# Tuning a nanobody against Vibrio TilS

The target is tRNA lysidine(34) synthetase TilS from Vibrio, possibly a single domain of it.

Target sequence: RAIQTDTALLLPEQLGELTLSTNSEQATIAMPPHPELLRVTFNPEGLSAHPTTRNHSRKLKKLFQEYNVPSWLRRQIPILMYQDQVVAVGDLFVDQAFSGQDCELIWRKSL

Starting nanobody: QVQLVESGGGLVQAGGSLRLSCAASGRALSNFAMGWFRQAQGKEREFVATISWLGTRTYYTNSVKGRFTISRDDATNTVYLQMNSLKPEDTAIYYCAAFGGFSLGPLTREKKYDYWGQGTQVTVSS

In silico complex, binder last:
């Protein structure tokens, strides 16, 4: 799913909404050169990422295990993508390659 | 929709410890990121500690790092603030706050929080 800055993306199945906010003093994500290519997925299969707190890239399956993410939540956590690259995994980390101060990923869950 | 009630405050001598509790009702805390804020008399309310929705990230204001620990127990619907090595400067009303979601920033801005408790007084005597 495509995501645009400063516009809420409504998520399916009452998961709430995502916002990629550029008006934040607490931004943690660098804006890629072509922001129109940003997408959101909930499918971690086959993906790898390099969290800023790690020394090397890992499969998301392994990262979920390392972060003690319950198995039933692993397909409910939003993943911000730029083309084939993981930018950020919700609540857990920003990828080292996309770390910066341009925007903040905010998820408001349905309550 | 969610009600937050703080407890565990009181009077303690400098160097002592207190554990604050924030009990939630109405909604499960497993849907929320949580924070503790405090307001000393005559000052603006300030961020103390936050814990992310999944509990994987915590952030502390500099003056409390190494002394305070935020934790959550979703099974009992409660968030804690363990306060060790207390100083007179820690004297304040402490508030629990809830945000239904996450941000990959430190969640230190109070305007992000939708639900607030009434506060509990902590007084540290010298």
């Amino acid at each position: 799913r495509a995501i645009q800055t400063d516009t809420a993306l409504l998520l399916p199945e009452q998961l709430g909404e995502l916002t990629l906010s550029t008006n934040s003093e607490q931004a943690t994500i660098a804006m890629p050169p072509h922001p129109e290519l940003l997408r959101v997925t909930f499918n971690p299969e086959g993906l790898s990422a390099h969290p800023t707190t790690r020394n090397h890239s890992r499969k998301l399956k392994k990262l979920f295990q390392e972060y003690n993410v319950p198995s039933w939540l692993r397909r409910q956590i939003p993943i911000l993508m730029y083309q084939d690259q993981v930018v950020a995994v919700g609540d857990l980390f920003v990828d080292q390659a996309f770390s910066g101060q341009d925007c903040e990923l905010i998820w408001r869950k349905s309550l | 929709q969610v009600q937050l009630v703080e407890s565990g405050g009181g009077l303690v001598q400098a160097g002592g410890s207190l554990r604050l509790s924030c009990a939630a009702s109405g909604r499960a805390l497993s849907n929320f990121a949580m924070g503790w804020f405090r307001q000393a008399q005559g000052k603006e309310r300030e961020f103390v500690a936050t814990i992310s929705w999944l509990g994987t990230r915590t952030y502390y204001t500099n003056s409390v790092k190494g002394r305070f620990t935020i934790s959550r127990d979703d099974a009992t619907n409660t968030v804690y603030l363990q306060m060790n090595s207390l100083k007179p400067e820690d004297t304040a009303i402490y508030y629990c706050a809830a945000f239904g979601g996450f941000s990959l920033g430190p969640l230190t801005r109070e305007k992000k929080y939708d639900y607030w408790g009434q506060g509990t007084q902590v007084t540290v005597s010298s």

The site includes target strand residues L92 and E104 to R108, helical Y67, and loop residues such as Q26, P78, D91 and K109 to L111. Numbering is sequential along each chain, with no antibody scheme applied. All structures and binding outcomes here are computed predictions, with no measurements behind them.

Each variant is built on, and compared with, the parent sequence, meaning the best design so far. Residues belong to the nanobody unless marked as the target's.

## The CDR loops across the site

The first variant combines F32V, W53Y and T108H. In the parent sequence, F32 touches target L111, W53 lies against target D91, W107 and K109, and T108 hydrogen-bonds to target Q26. The predicted annotation is strongly affinity-reducing. No reliable complex emerges, so contacts cannot identify the cause.

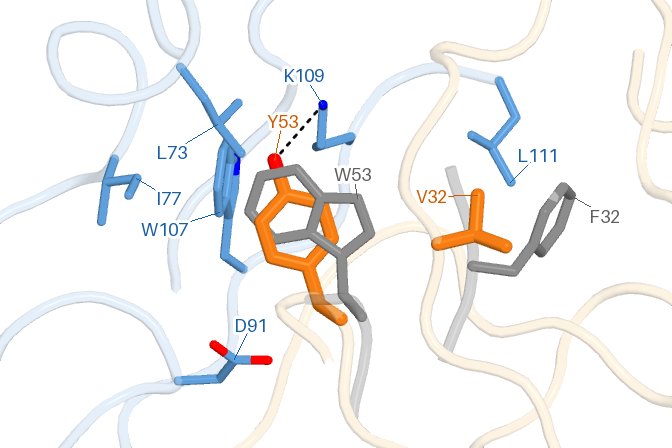
W53Y and F32V near target D91, W107 and L111, with old side chains gray, new ones orange and target residues blue. In every panel, a dashed line is a polar contact in that particular model; the description keeps to bonds found in a majority of the models.

W53M, S103G and P106L change the same tryptophan, a serine bonded to target E104 and a proline against target Q26. Binding-wise, this variant is predicted to be severely impaired. Its placement is too uncertain to explain why.

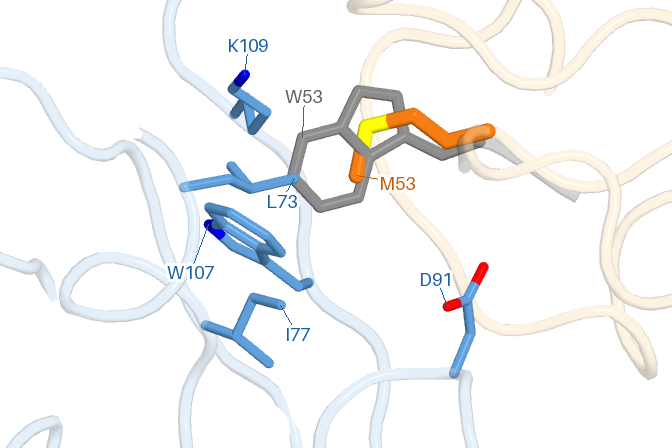
W53M beside target D91, W107 and K109.

Next, W53M joins G100L and R109L. G100 shares a backbone hydrogen bond with target K109, and R109 touches target Q26. Relative to the parent sequence, predicted binding is about unchanged, and the mutations are not kept. L100 adds packing against target K109, while M53 loses target W107 and K109, so gains and losses may cancel.

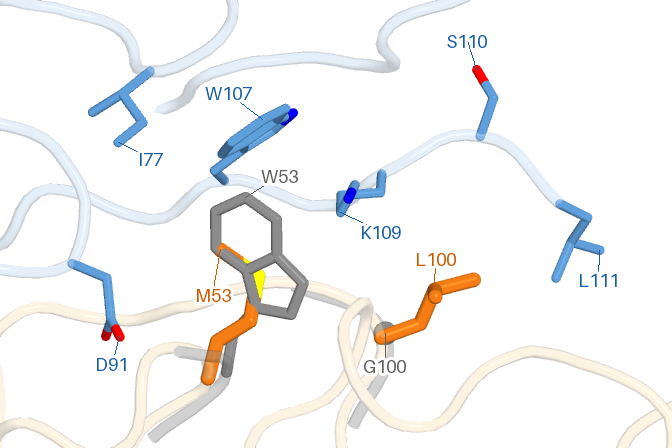
W53M and G100L near target D91, W107 and K109.

L54S, G100L and P106L alter residues that meet target D91, K109 and Q26, respectively. The combination is worth a look, because it improves predicted binding, and it becomes the parent sequence. S54 adds a side-chain hydrogen bond to target D91. L100 keeps its backbone bond and rests against target K109 and L111, while the L106 backbone bonds to target Q26. A hydroxyl plausibly suits the aspartate better than leucine does, though no mutation can be credited alone.

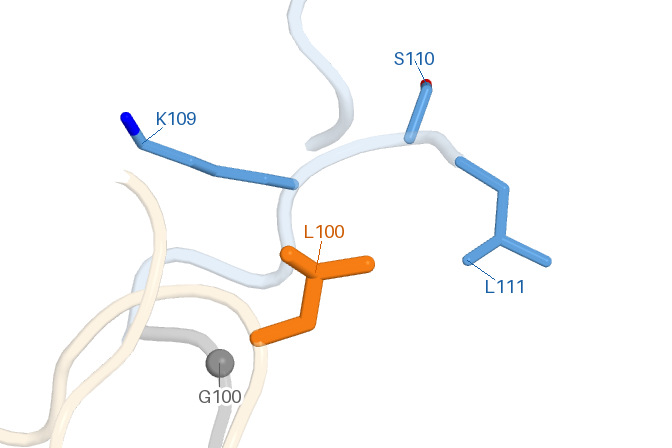
G100L beside target K109, S110 and L111.

## Around target K109, E104 and D91

N31D, S103G and K111E replace an asparagine bonded to target K109, the serine bonded to target E104 and a lysine with no lasting contact. If these are introduced, the predicted verdict is improvement, and all three carry forward. D31 forms a salt bridge with target K109, G103 only grazes the target strand, and E111 finds no steady partner. The new charge pair is a plausible contributor.

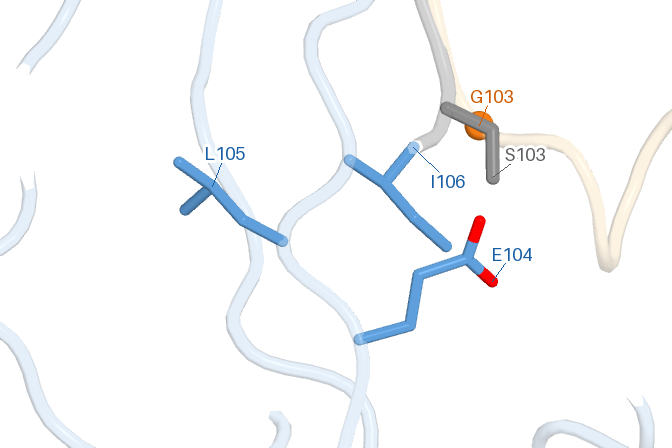
S103G alongside target E104, L105 and I106.

T56R, R57H and L100E follow. T56 contacts target Y67, D91 and L92, R57 bonds to target T28, and L100 lies against target K109 and L111. The computed annotation is strongly affinity-reducing. No dependable pose results, but new charges may fit poorly where threonine and leucine packed.

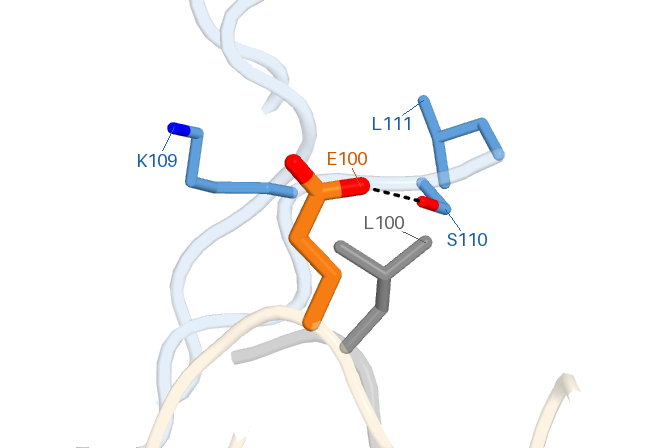
L100E near target K109, S110 and L111.

S54A removes a hydroxyl bonded to target D91, and F102L removes a ring nestled among target P78, G90, D91 and L105 to W107. Binding-wise, the variant is modelled as greatly impaired. It has no trustworthy pose, and either loss could be responsible.

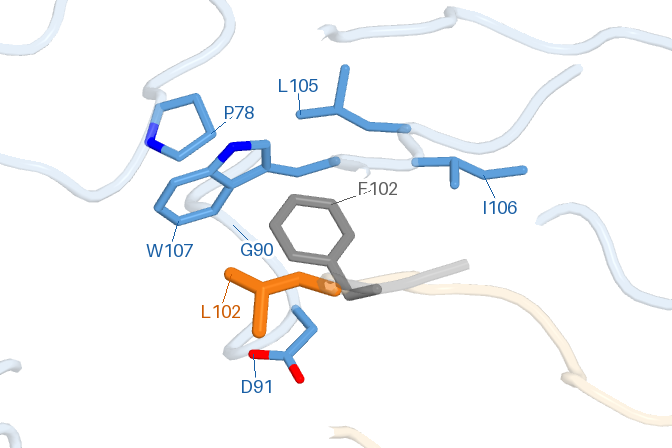
F102L among target P78, G90, D91 and W107.

W53M, S54L and G103S change the tryptophan now against target L73, I77 and D91, the serine bonded to target D91, and the glycine skimming the strand. Relative to the parent sequence, predicted binding deteriorates. S103 regains its bond to target E104 and M53 touches target K109. L54 reaches target I77 but cannot make serine's side-chain hydrogen bonds, and T56 loses its bonds to the target backbone. Those polar losses may outweigh the gains.

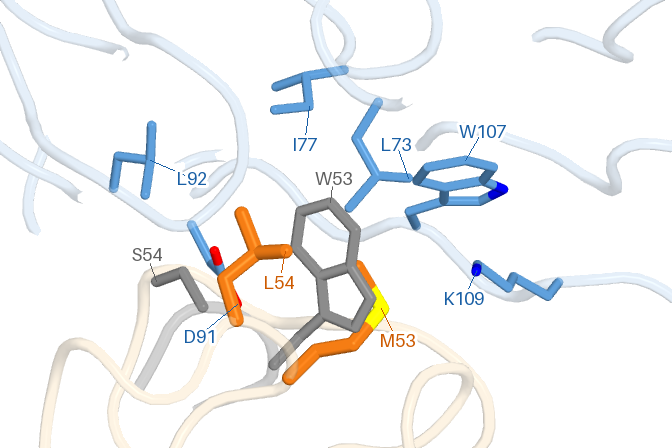
S54L and W53M near target I77, D91 and L92.

S52T, S54G and T56V all lie in CDR2, where S52 brushes target D91 and both S54 and T56 bond to it. This set is worth a look, because it sharply impairs predicted binding. T52 gains a bond to target D91, but G54 retains little contact, and V56 keeps only the packing against target Y67 and L92. Valine resembles threonine without its hydroxyl, so preserving shape here may not be enough.

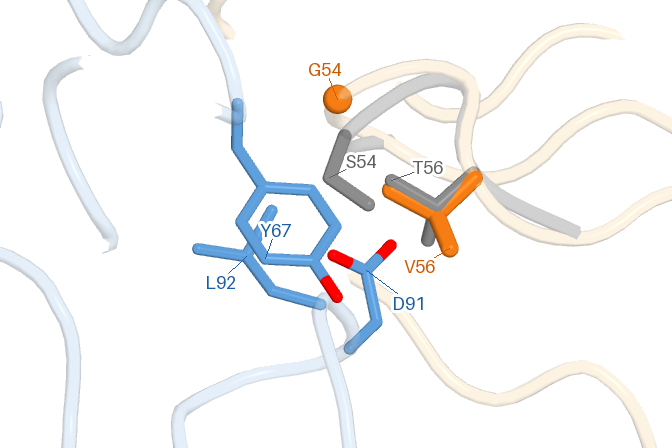
T56V and S54G beside target Y67, D91 and L92.

## The aromatic contacts and their neighbors

W53F, S54A and F102L alter three residues that converge on target D91. If they are introduced, the expected verdict for binding is severe impairment. F53 preserves the tryptophan's packing, but neither it nor A54 bonds to target D91. L102 holds its backbone bond to target W107 while losing target G90, L105 and I106. Lost hydrogen bonds and a less well filled pocket probably both matter.

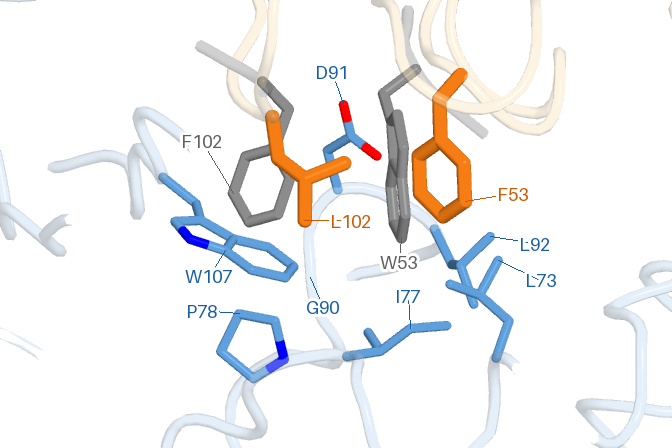
F102L and W53F among target L73, P78, D91 and W107.

D31Y, W53F and G103N replace the salt-bridge partner of target K109, the tryptophan by target L73 and I77, and the glycine near target I106. The predicted annotation is strongly affinity-reducing. Y31 merely leans on target K109, F53 reaches target W107, and N103 touches target I106. The missing salt bridge and a reduced hold of S54 on target D91 and L92 may explain the drop.

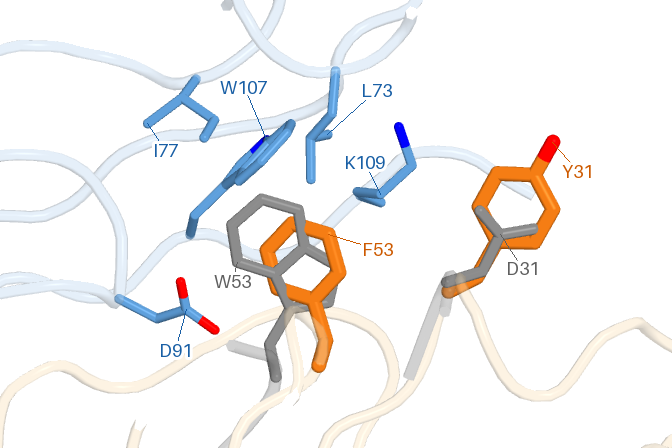
W53F and D31Y near target D91, W107 and K109.

F99H and G101A change a ring resting on target R108 and a glycine just touching target W107 and K109. Binding-wise, the variant is predicted to be badly impaired. No convincing complex forms. Histidine may partner arginine less well, or the added methyl may crowd the loop.

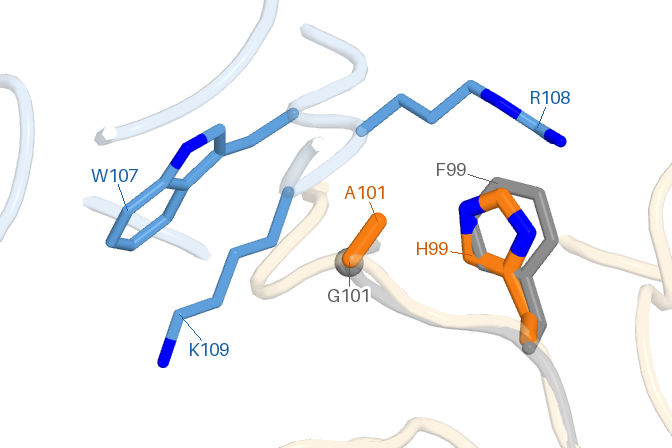
F99H and G101A beside target W107, R108 and K109.

W53M is now paired with R109Q. W53 lies against target L73, I77 and D91, whereas R109 has no persistent contact. Relative to the parent sequence, predicted binding improves, and both mutations are kept. M53 retains only the backbone bond to target D91, and Q109 has no steady partner. The contacts do not explain the gain, and earlier variants containing W53M did not improve.

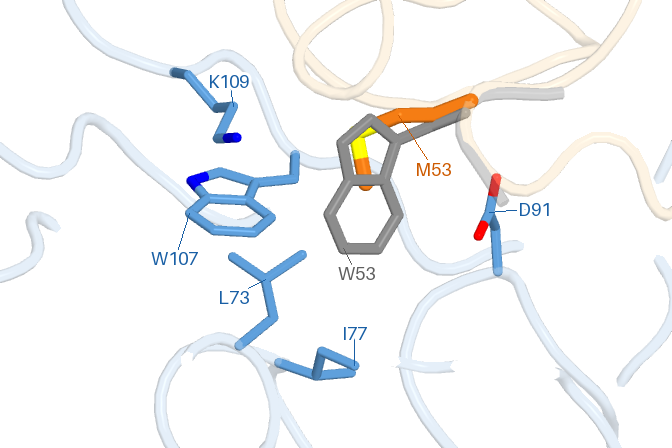
W53M near target L73, I77 and D91.

F99H returns with K112L. F99 rests on target R108, which K112 scarcely reaches. The pair is worth a look, because it greatly impairs predicted binding. Again the pose is unresolved, which casts suspicion on F99H, although it is never tested alone.

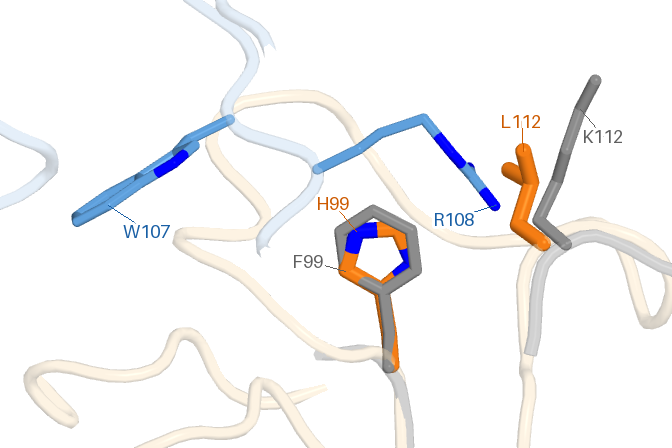
F99H and K112L near target W107 and R108, with the variant overlaid on the earlier design's pose.

## The target's tail and central patch

T56G, L100F and Y115Q change the threonine against target Y67 and L92 and two residues touching target L111. If they are introduced, the computed verdict is a large impairment. F100 keeps its contacts and adds target S110, but G56 and Q115 disengage. The larger ring apparently cannot make up for them.

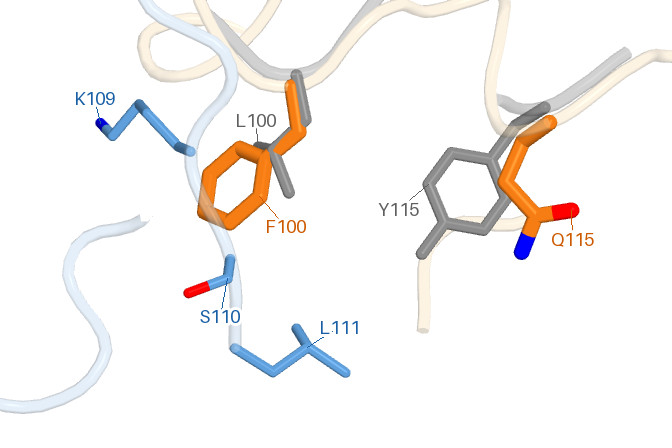
L100F and Y115Q beside target K109, S110 and L111.

Y59N, G101Q and F102Y affect a tyrosine on target Q26, the glycine near target W107 and the ring against target P78 and G90. The modelled annotation is strongly affinity-reducing. Without a reliable structure, crowding by the glutamine or the added hydroxyl remains a guess.

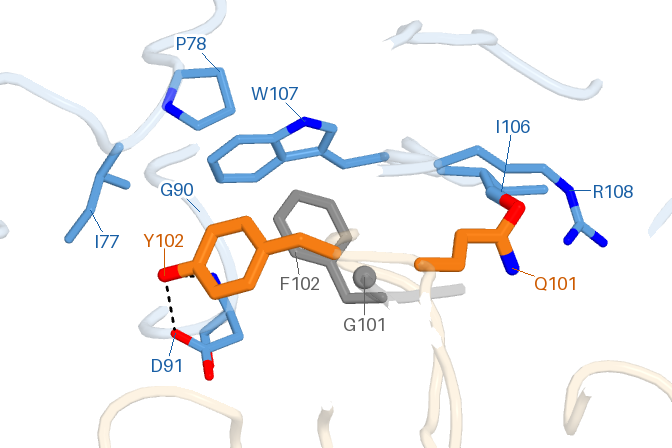
F102Y and G101Q among target P78, G90, D91 and W107.

M53L and S54L replace neighbors that both hydrogen-bond to target D91. Binding-wise, the variant is predicted to be impaired. Both backbone bonds survive, and L54 touches target I77, but the serine's side-chain bonds disappear. As with the earlier S54L variant, extra hydrophobic contact seems a poor trade for the hydroxyl.

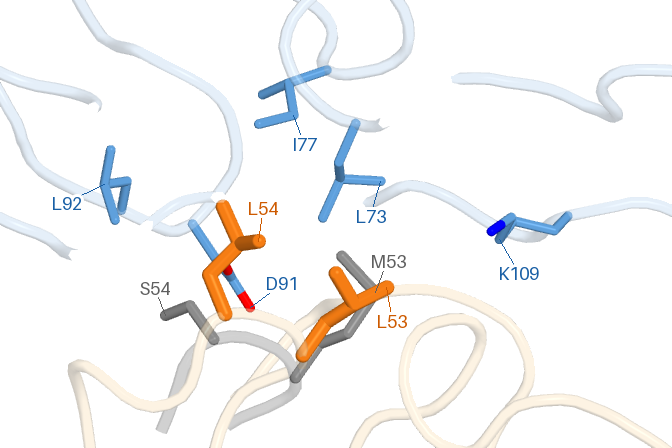
S54L and M53L beside target I77, D91 and L92.

L100Q, L106I and Y115D alter CDR3, where L100 and Y115 touch target L111 and L106 now rests on target I106. Relative to the parent sequence, predicted binding deteriorates. The new isoleucine keeps its contact and Q100 retains the backbone bond to target K109, but neither Q100 nor D115 packs against target L111. Polar replacements probably suit that leucine poorly.

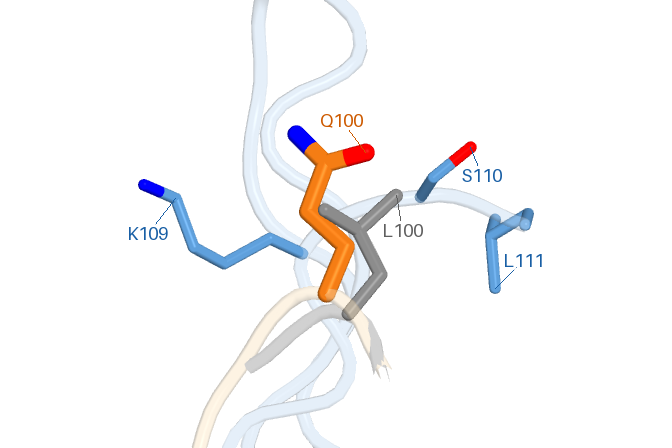
L100Q near target K109, S110 and L111.

## The interface as a whole

The best design carries N31D, W53M, L54S, G100L, S103G, P106L, R109Q and K111E. It has a confidently modelled interface and is predicted to bind far better than the starting nanobody.

Final sequence: QVQLVESGGGLVQAGGSLRLSCAASGRALSDFAMGWFRQAQGKEREFVATISMSGTRTYYTNSVKGRFTISRDDATNTVYLQMNSLKPEDTAIYYCAAFLGFGLGLLTQEEKYDYWGQGTQVTVSS

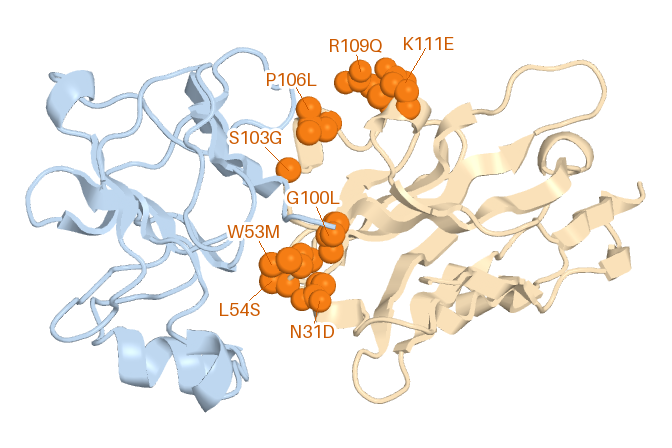
The final complex, with the target pale blue, the nanobody pale orange and side chains that differ from the start as orange spheres.

Because mutations come in groups, preferences at single positions are inferences. Around target D91, the predictions favor small hydroxyl-bearing side chains, S54 and T56, with methionine accommodated at 53. They also favor an acidic residue at 31 facing target K109.

In CDR3, the predictions favor phenylalanine at 102 between target P78 and W107, and at 99 against target R108. Leucine at 100 and tyrosine at 115 cover target L111, while backbone bonds from 100 and 102 hold the loop against target K109 and W107. The changes to avoid, on these predictions, are removing the hydroxyls at 54 and 56, replacing either phenylalanine, enlarging G101, and putting strongly polar side chains where target L111 seeks hydrophobic contact.